Nanobody design against the PH domain of rcdII

The target is the PH domain of Dictyostelium discoideum PH domain-containing protein rcdII.

Target sequence: KIVKEGWLKRKSISSSNQETLEKRYYEISTDGEMREYFDETKQIPTSQYINLDTCFQIDIVTDNPNHPGYSDIKLYIKTNSISPVEIITFSTSSNDCNDWKDTISSLMP

Starting nanobody, numbered sequentially along its chain: EVQLVESGGGLVQTGDSLRLSCAASGSTSTFSAMAWFRQAPGKQRELVARVFSLGVTDYADFAKVRFTISRDTAKQTVYLQMSSLRPEDTAVYYCAVWLGGNRYWGQGTQVTVSS

In silico complex, binder last:
Amino acid sequence: KIVKEGWLKRKSISSSNQETLEKRYYEISTDGEMREYFDETKQIPTSQYINLDTCFQIDIVTDNPNHPGYSDIKLYIKTNSISPVEIITFSTSSNDCNDWKDTISSLMP
Amino acid sequence: EVQLVESGGGLVQTGDSLRLSCAASGSTSTFSAMAWFRQAPGKQRELVARVFSLGVTDYADFAKVRFTISRDTAKQTVYLQMSSLRPEDTAVYYCAVWLGGNRYWGQGTQVTVSS
């Protein structure tokens, strides 16, 4: 069952160490799956898949100075006891970030 | 600040039903999610059921058949209807809500099911 969907900007670091933002469409289900698509038709998924059962911390960094009116959502992922922590960062409007955080947080262990 | 008051717990016999209520005060906004958790002595707190803002629900495997979560948004209240209760359902039941980037917990209500 889908509990939230919409556009987020995924932050990544290029090979030149520059931050990039890629607009992607996300879908969160009751199974704790967060899936990424190229657009709202959901016909073409990316390779990105986030299992929220492995997310142990979520933070909001408010009011990004490089993107006024937007805030960052950071997911801290650890798939097992020996894997390194992975941090996945999204950017969305400051008005929308709390609902994204609340929905994800409600699905975390 | 959101405050939660649970009620409806008590001592019942195997096979009985109970309805738990959790009333939220301090906000009129729609919660992103509302949930019931439980914690038996010596065990970790575990999800029982959850309902999201648009009415989607999900349940832990043990609760799927016997328990029903619902909410009354006008009253800012979430309910847990429990039927066919068993001794292993004995626990403190906690209400949780998510709003504004925060999670809020109730103080819990004891449910005890005798054989």
């Amino acid at each position: 069952k889908i509990v939230k969907e919409g556009w987020l900007k995924r932050k990544s670091i290029s090979s030149s160490n520059q931050e990039t933002l890629e607009k992607r469409y996300y879908e969160i289900s009751t199974d704790g799956e967060m899936r990424e698509y190229f657009d709202e038709t959901k016909q073409i998924p990316t390779s990105q898949y986030i299992n929220l059962d492995t997310c142990f911390q979520i933070d909001i960094v408010t009011d990004n100075p490089n993107h006024p009116g937007y805030s960052d959502i950071k997911l801290y992922i650890k798939t097992n006891s020996i894997s390194p922590v992975e941090i996945i960062t999204f950017s969305t409007s400051s008005n929308d970030c709390n609902d994204w955080k609340d929905t994800i947080s409600s699905l975390m262990p | 600040e959101v405050q939660l008051v649970e009620s409806g717990g008590g001592l019942v016999q195997t096979g009985d039903s109970l309805r738990l209520s959790c009333a939220a005060s301090g906000s009129t906004s729609t919660f992103s999610a509302m949930a019931w958790f439980r914690q038996a002595p010596g065990k970790q707190r575990e999800l029982v059921a959850r309902v999201f803002s648009l009415g989607v629900t999900d349940y832990a495997d043990f609760a799927k058949v016997r328990f029903t979560i619902s909410r009354d948004t006008a009253k800012q209240t979430v309910y847990l209807q429990m039927s066919s209760l068993r001794p292993e359902d004995t626990a403190v039941y906690y209400c949780a809500v998510w709003l504004g980037g925060n999670r809020y917990w109730g103080q819990g209500t004891q449910v005890t099911v005798s054989s």

All structures and binding effects described here are computed, not measured.

The first mutant puts glutamine in place of Phe52 in CDR2 and tyrosine in place of Asn102 in CDR3. Predicted affinity decreases sharply. In the parent, Phe52 rests against target Val3 and Leu107, and the Asn102 backbone hydrogen-bonds to target Asp102. The mutant cannot be placed reliably. Lost hydrophobic contact is a plausible cause, but either mutation could be responsible.

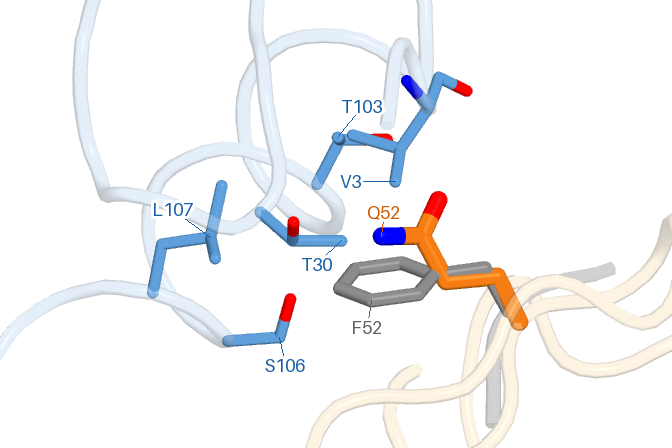
Glutamine (orange) in place of Phe52 (gray), overlaid on the parent's pose beside target Val3, Thr30, Thr103, Ser106 and Leu107 (blue). Here and below, any dashes link polar atoms that lie close in one sampled model; the text goes by what most predictions agree on, which may be fewer bonds.

With threonine in place of Ser32 in CDR1 and isoleucine in place of Thr57 in CDR2, the modelled interaction gets stronger. Thr32 keeps serine's hydrogen bond to target Asp102 but not to Asp99. Ile57 only grazes target Lys1, losing a backbone bond. These losses do not explain the gain. Both mutations are carried forward.

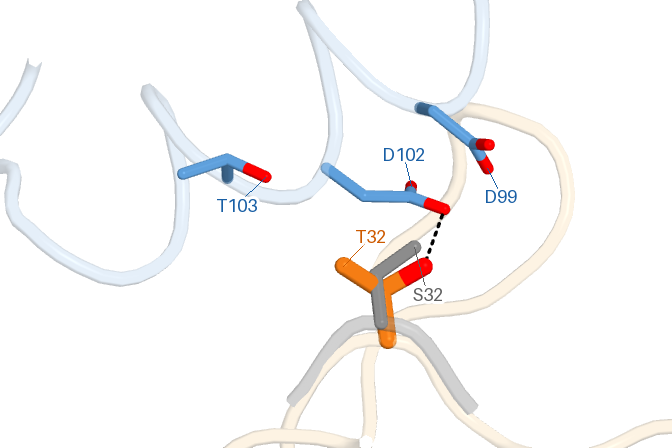
Threonine in place of Ser32, with target Asp99, Asp102 and Thr103.

Aspartate in place of Leu99 and leucine in place of Gly100, both in CDR3, are together expected to hurt. Binder position 99 gains a backbone hydrogen bond to target Asp102, while position 100 keeps that partner but loses target Asn98. The loop may need glycine's flexibility, or the new carboxylate may be repelled by this acidic patch.

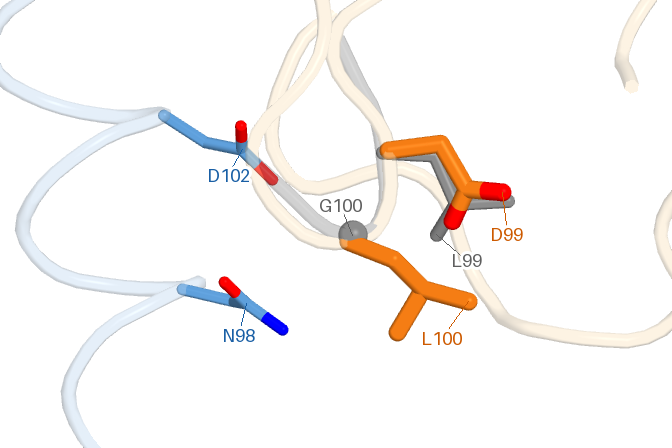
Aspartate in place of Leu99 and leucine in place of Gly100, with target Asn98 and Asp102.

Restoring serine in place of Thr32 underperforms in silico. The hydrogen bond to target Asp99 returns, but binder Gly100 loses its bond to target Asn98. This reversion isolates a benefit from threonine, whose extra methyl group may improve the fit against the target helix.

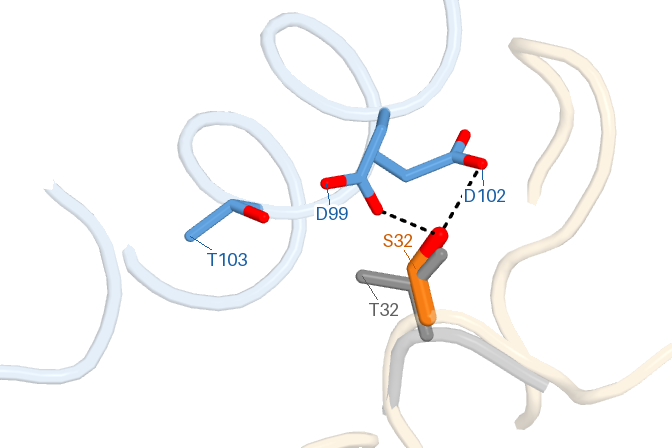
Serine in place of Thr32, with target Asp99, Asp102 and Thr103.

Serine in place of Arg50 with asparagine in place of Asp58, both in CDR2, is predicted to be deleterious. Arginine reaches the backbone of target Ser106, whereas serine, presumably too short, makes no lasting contact. Asn58 still lies against target Thr30, though removing its charge could also matter.

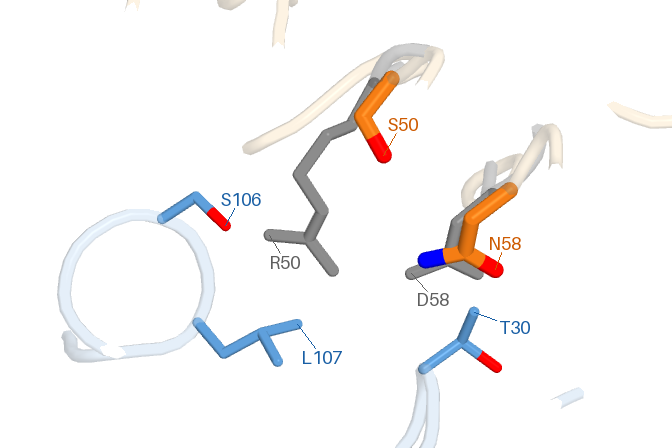
Serine in place of Arg50 and asparagine in place of Asp58, with target Thr30, Ser106 and Leu107.

Leucine in place of Ile57 and glutamate in place of Asp58 together weaken the modelled interaction. Position 57 loses its faint contact with target Lys1, and the longer acid still meets target Thr30. Such small contact changes offer no clear explanation.

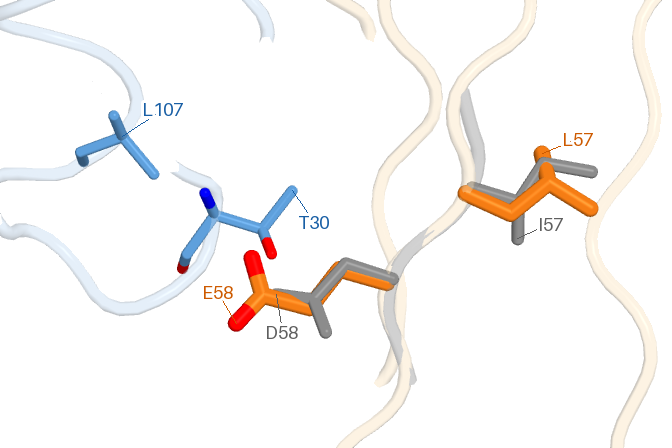
Leucine in place of Ile57 and glutamate in place of Asp58, with target Thr30 and Leu107.

With tyrosine alone in place of Asp58, predicted affinity decreases. The ring only skims target Thr30, where aspartate sits closely. Binder Arg50 and Val56 pick up contacts with that threonine, apparently without compensating.

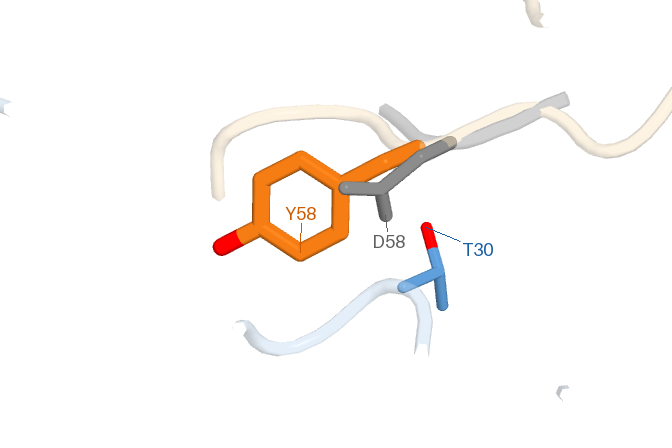
Tyrosine in place of Asp58, with target Thr30.

Glutamine in place of Ile57 is predicted to be neutral. A glancing contact with target Lys1 becomes a hydrogen bond from the binder's backbone, so the new side chain itself seems to add little. The parent keeps isoleucine.

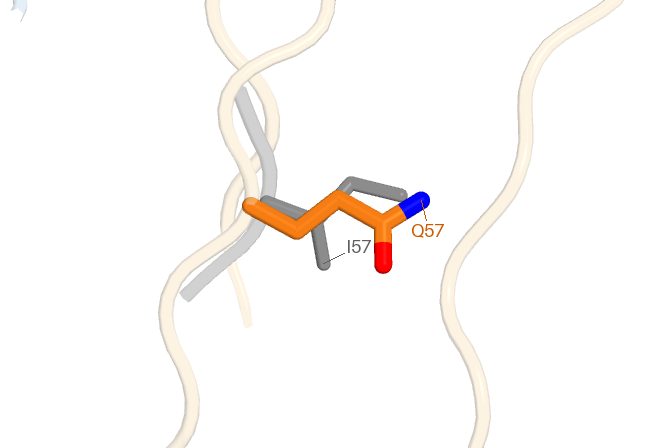
Glutamine in place of Ile57, with no target residue near enough to draw.

Serine in place of Ala33 in CDR1, combined with proline in place of Gly100, underperforms badly in silico. The parent's Ala33 brushes target Ser106, and its Gly100 backbone bonds to target Asn98 and Asp102. No dependable binding mode emerges for the mutant. Proline lacks an amide hydrogen and restricts the backbone, making it the likelier cause, although it is not tested alone.

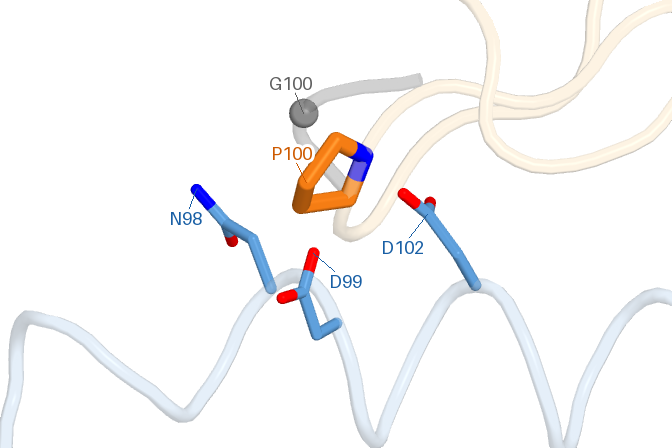
Proline in place of Gly100, overlaid on the parent's pose beside target Asn98, Asp99 and Asp102.

Asparagine in place of Leu54 in CDR2 increases predicted affinity. Leucine has no consistent partner, while asparagine lightly meets target Ile2 and Val3. A small polar side chain may suit this edge of the interface better, though the contacts are too faint to establish why. This mutant becomes the parent.

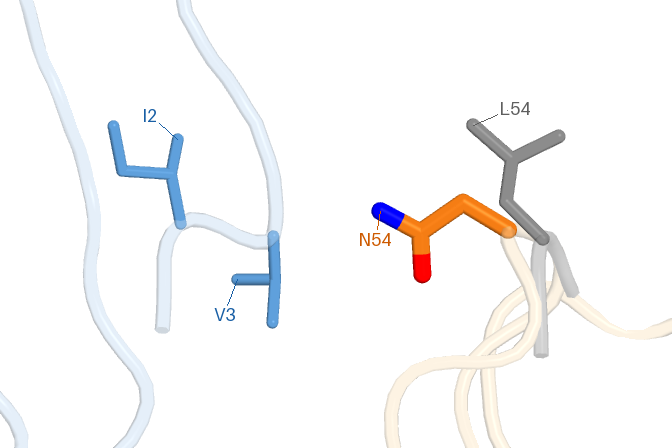
Asparagine in place of Leu54, with target Ile2 and Val3.

Tyrosine in place of Arg50 with histidine in place of Leu99 is expected to hurt greatly. Tyr50 retains the backbone of target Ser106 as a hydrogen-bond partner and adds packing against Ser106 and Leu107. Binder Asp58 gains a bond to target Thr30, and position 99 stays marginal to target Asp102. These contacts do not account for the drop; losing arginine's charge might contribute.

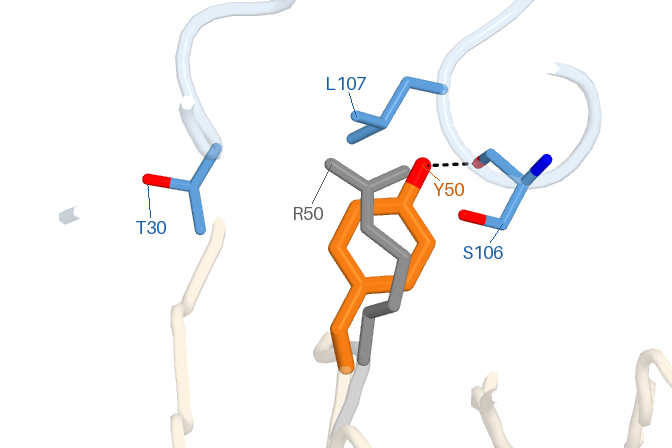
Tyrosine in place of Arg50, with target Thr30, Ser106 and Leu107.

With phenylalanine in place of Asp58 and aspartate in place of Gly101 in CDR3, the modelled interaction gets much weaker. In the parent, Asp58 meets target Thr30, and the Gly101 backbone bonds to target Lys101 and Asp102. The mutant's placement is uncertain. An acid beside target Asp102 could crowd and repel it, but phenylalanine may share the blame.

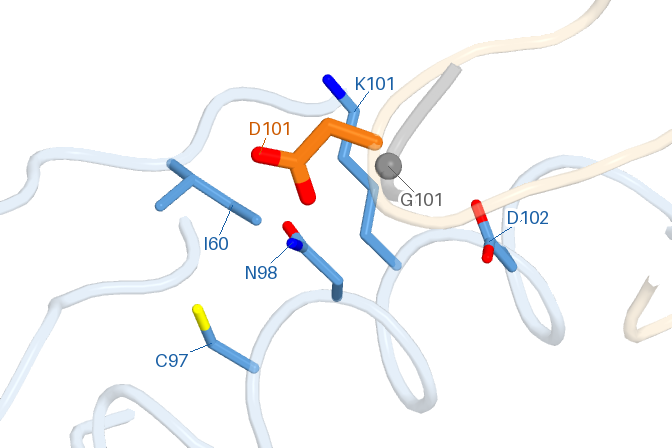
Aspartate in place of Gly101, overlaid on the parent's pose beside target Ile60, Cys97, Asn98, Lys101 and Asp102.

Asparagine in place of Leu99 leaves predicted affinity about the same. A slight contact with target Asp102 becomes a backbone hydrogen bond, as it does with aspartate here, without evident benefit. Leucine stays.

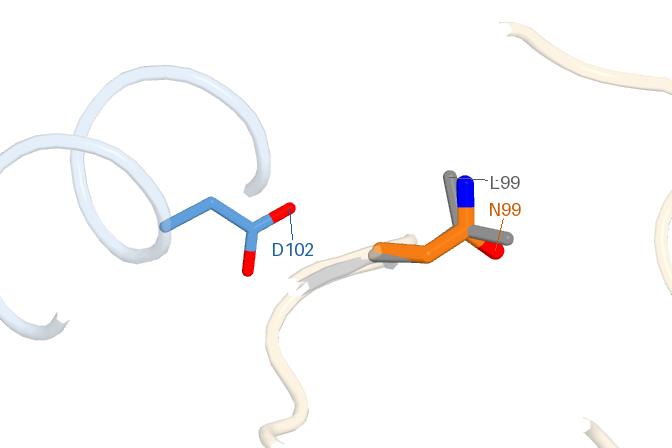
Asparagine in place of Leu99, with target Asp102.

Threonine in place of Asp58 is predicted to be deleterious. Contact with target Thr30 persists, but neighbouring binder Ile57 loses the backbone bond to target Lys1 that it makes in the current parent. Alongside the tyrosine result, this suggests that aspartate's shape or charge matters.

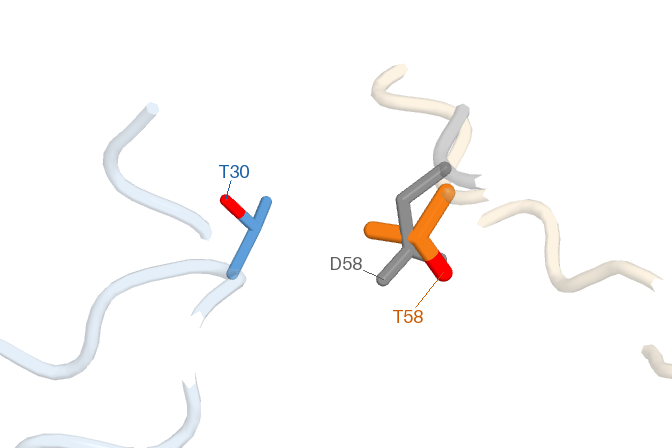
Threonine in place of Asp58, with target Thr30.

Aspartates in place of both Val56 and Ile57 cause a large decrease in predicted affinity. Valine's close fit against target Lys1 and Val3 gives way to weak contacts, and position 57 lets go of Lys1. Binder Arg50 and Phe52 gain contacts elsewhere, but a run of acids at positions 56 to 58 probably suits this partly hydrophobic surface poorly.

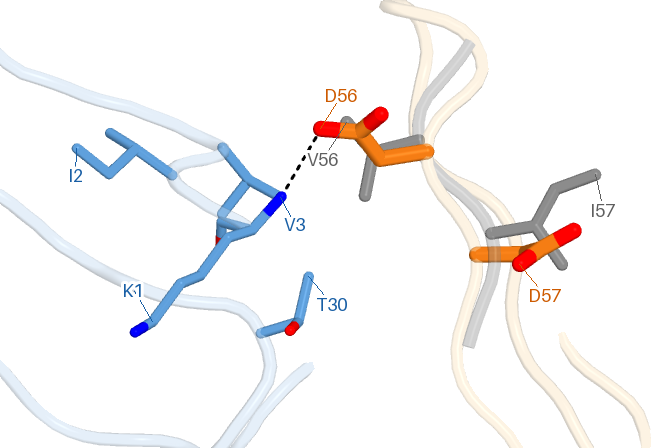
Aspartates in place of Val56 and Ile57, with target Lys1, Ile2, Val3 and Thr30.

Valine in place of Thr32 is expected to make little difference. In this parent, threonine hydrogen-bonds to target Asp99 and Asp102. Valine gives up those bonds but nestles against both residues and target Thr103, while binder Asn54 gains a bond to the backbone of target Ile2. Since serine underperforms, branched shape appears more important than the hydroxyl. Threonine is retained.

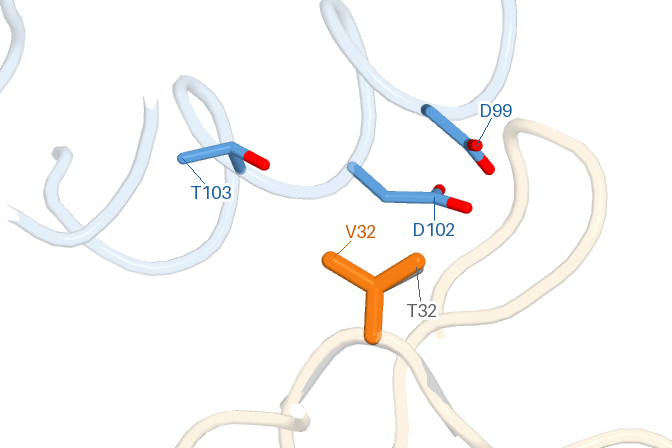
Valine in place of Thr32, with target Asp99, Asp102 and Thr103.

The best design carries threonine in place of Ser32, asparagine in place of Leu54 and isoleucine in place of Thr57. It far outperforms the starting nanobody in silico, and its interface is predicted with moderate confidence.

Final sequence: EVQLVESGGGLVQTGDSLRLSCAASGSTSTFTAMAWFRQAPGKQRELVARVFSNGVIDYADFAKVRFTISRDTAKQTVYLQMSSLRPEDTAVYYCAVWLGGNRYWGQGTQVTVSS

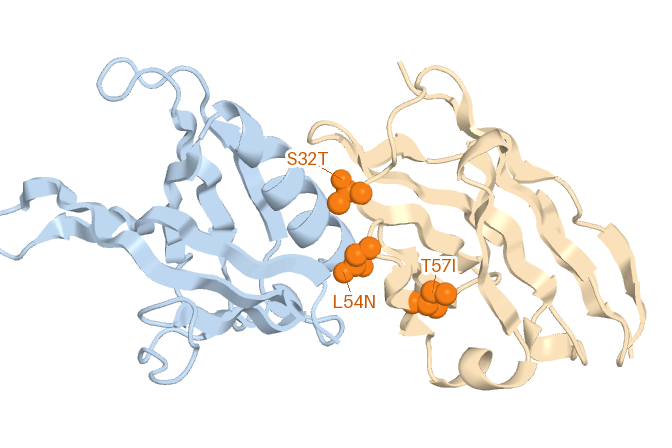
The final complex, with the target pale blue, the binder pale orange and side chains that differ from the start as orange spheres.

Along the target helix around Asp102, the predictions favor a small branched side chain, threonine or valine, at binder position 32. Binder Trp98, never varied, lies against target Asp102, Ser105 and Ser106. The backbone of binder residues 100 to 102 supplies hydrogen bonds, probably helped by glycine at 100 and 101. In CDR2, the favored set is arginine at 50 reaching target Ser106, hydrophobic Phe52 and Val56 over target Val3, asparagine at 54, and aspartate at 58 beside target Thr30. Binder positions 57 and 99 each tolerate a neutral amide.

The predictions argue against replacing binder Asp58, shrinking Thr32 to serine, substituting either CDR3 glycine or adding acids at 56 and 57. The case for keeping Arg50, Phe52, Val56 and the glycines rests on paired mutations, so their individual importance remains an inference.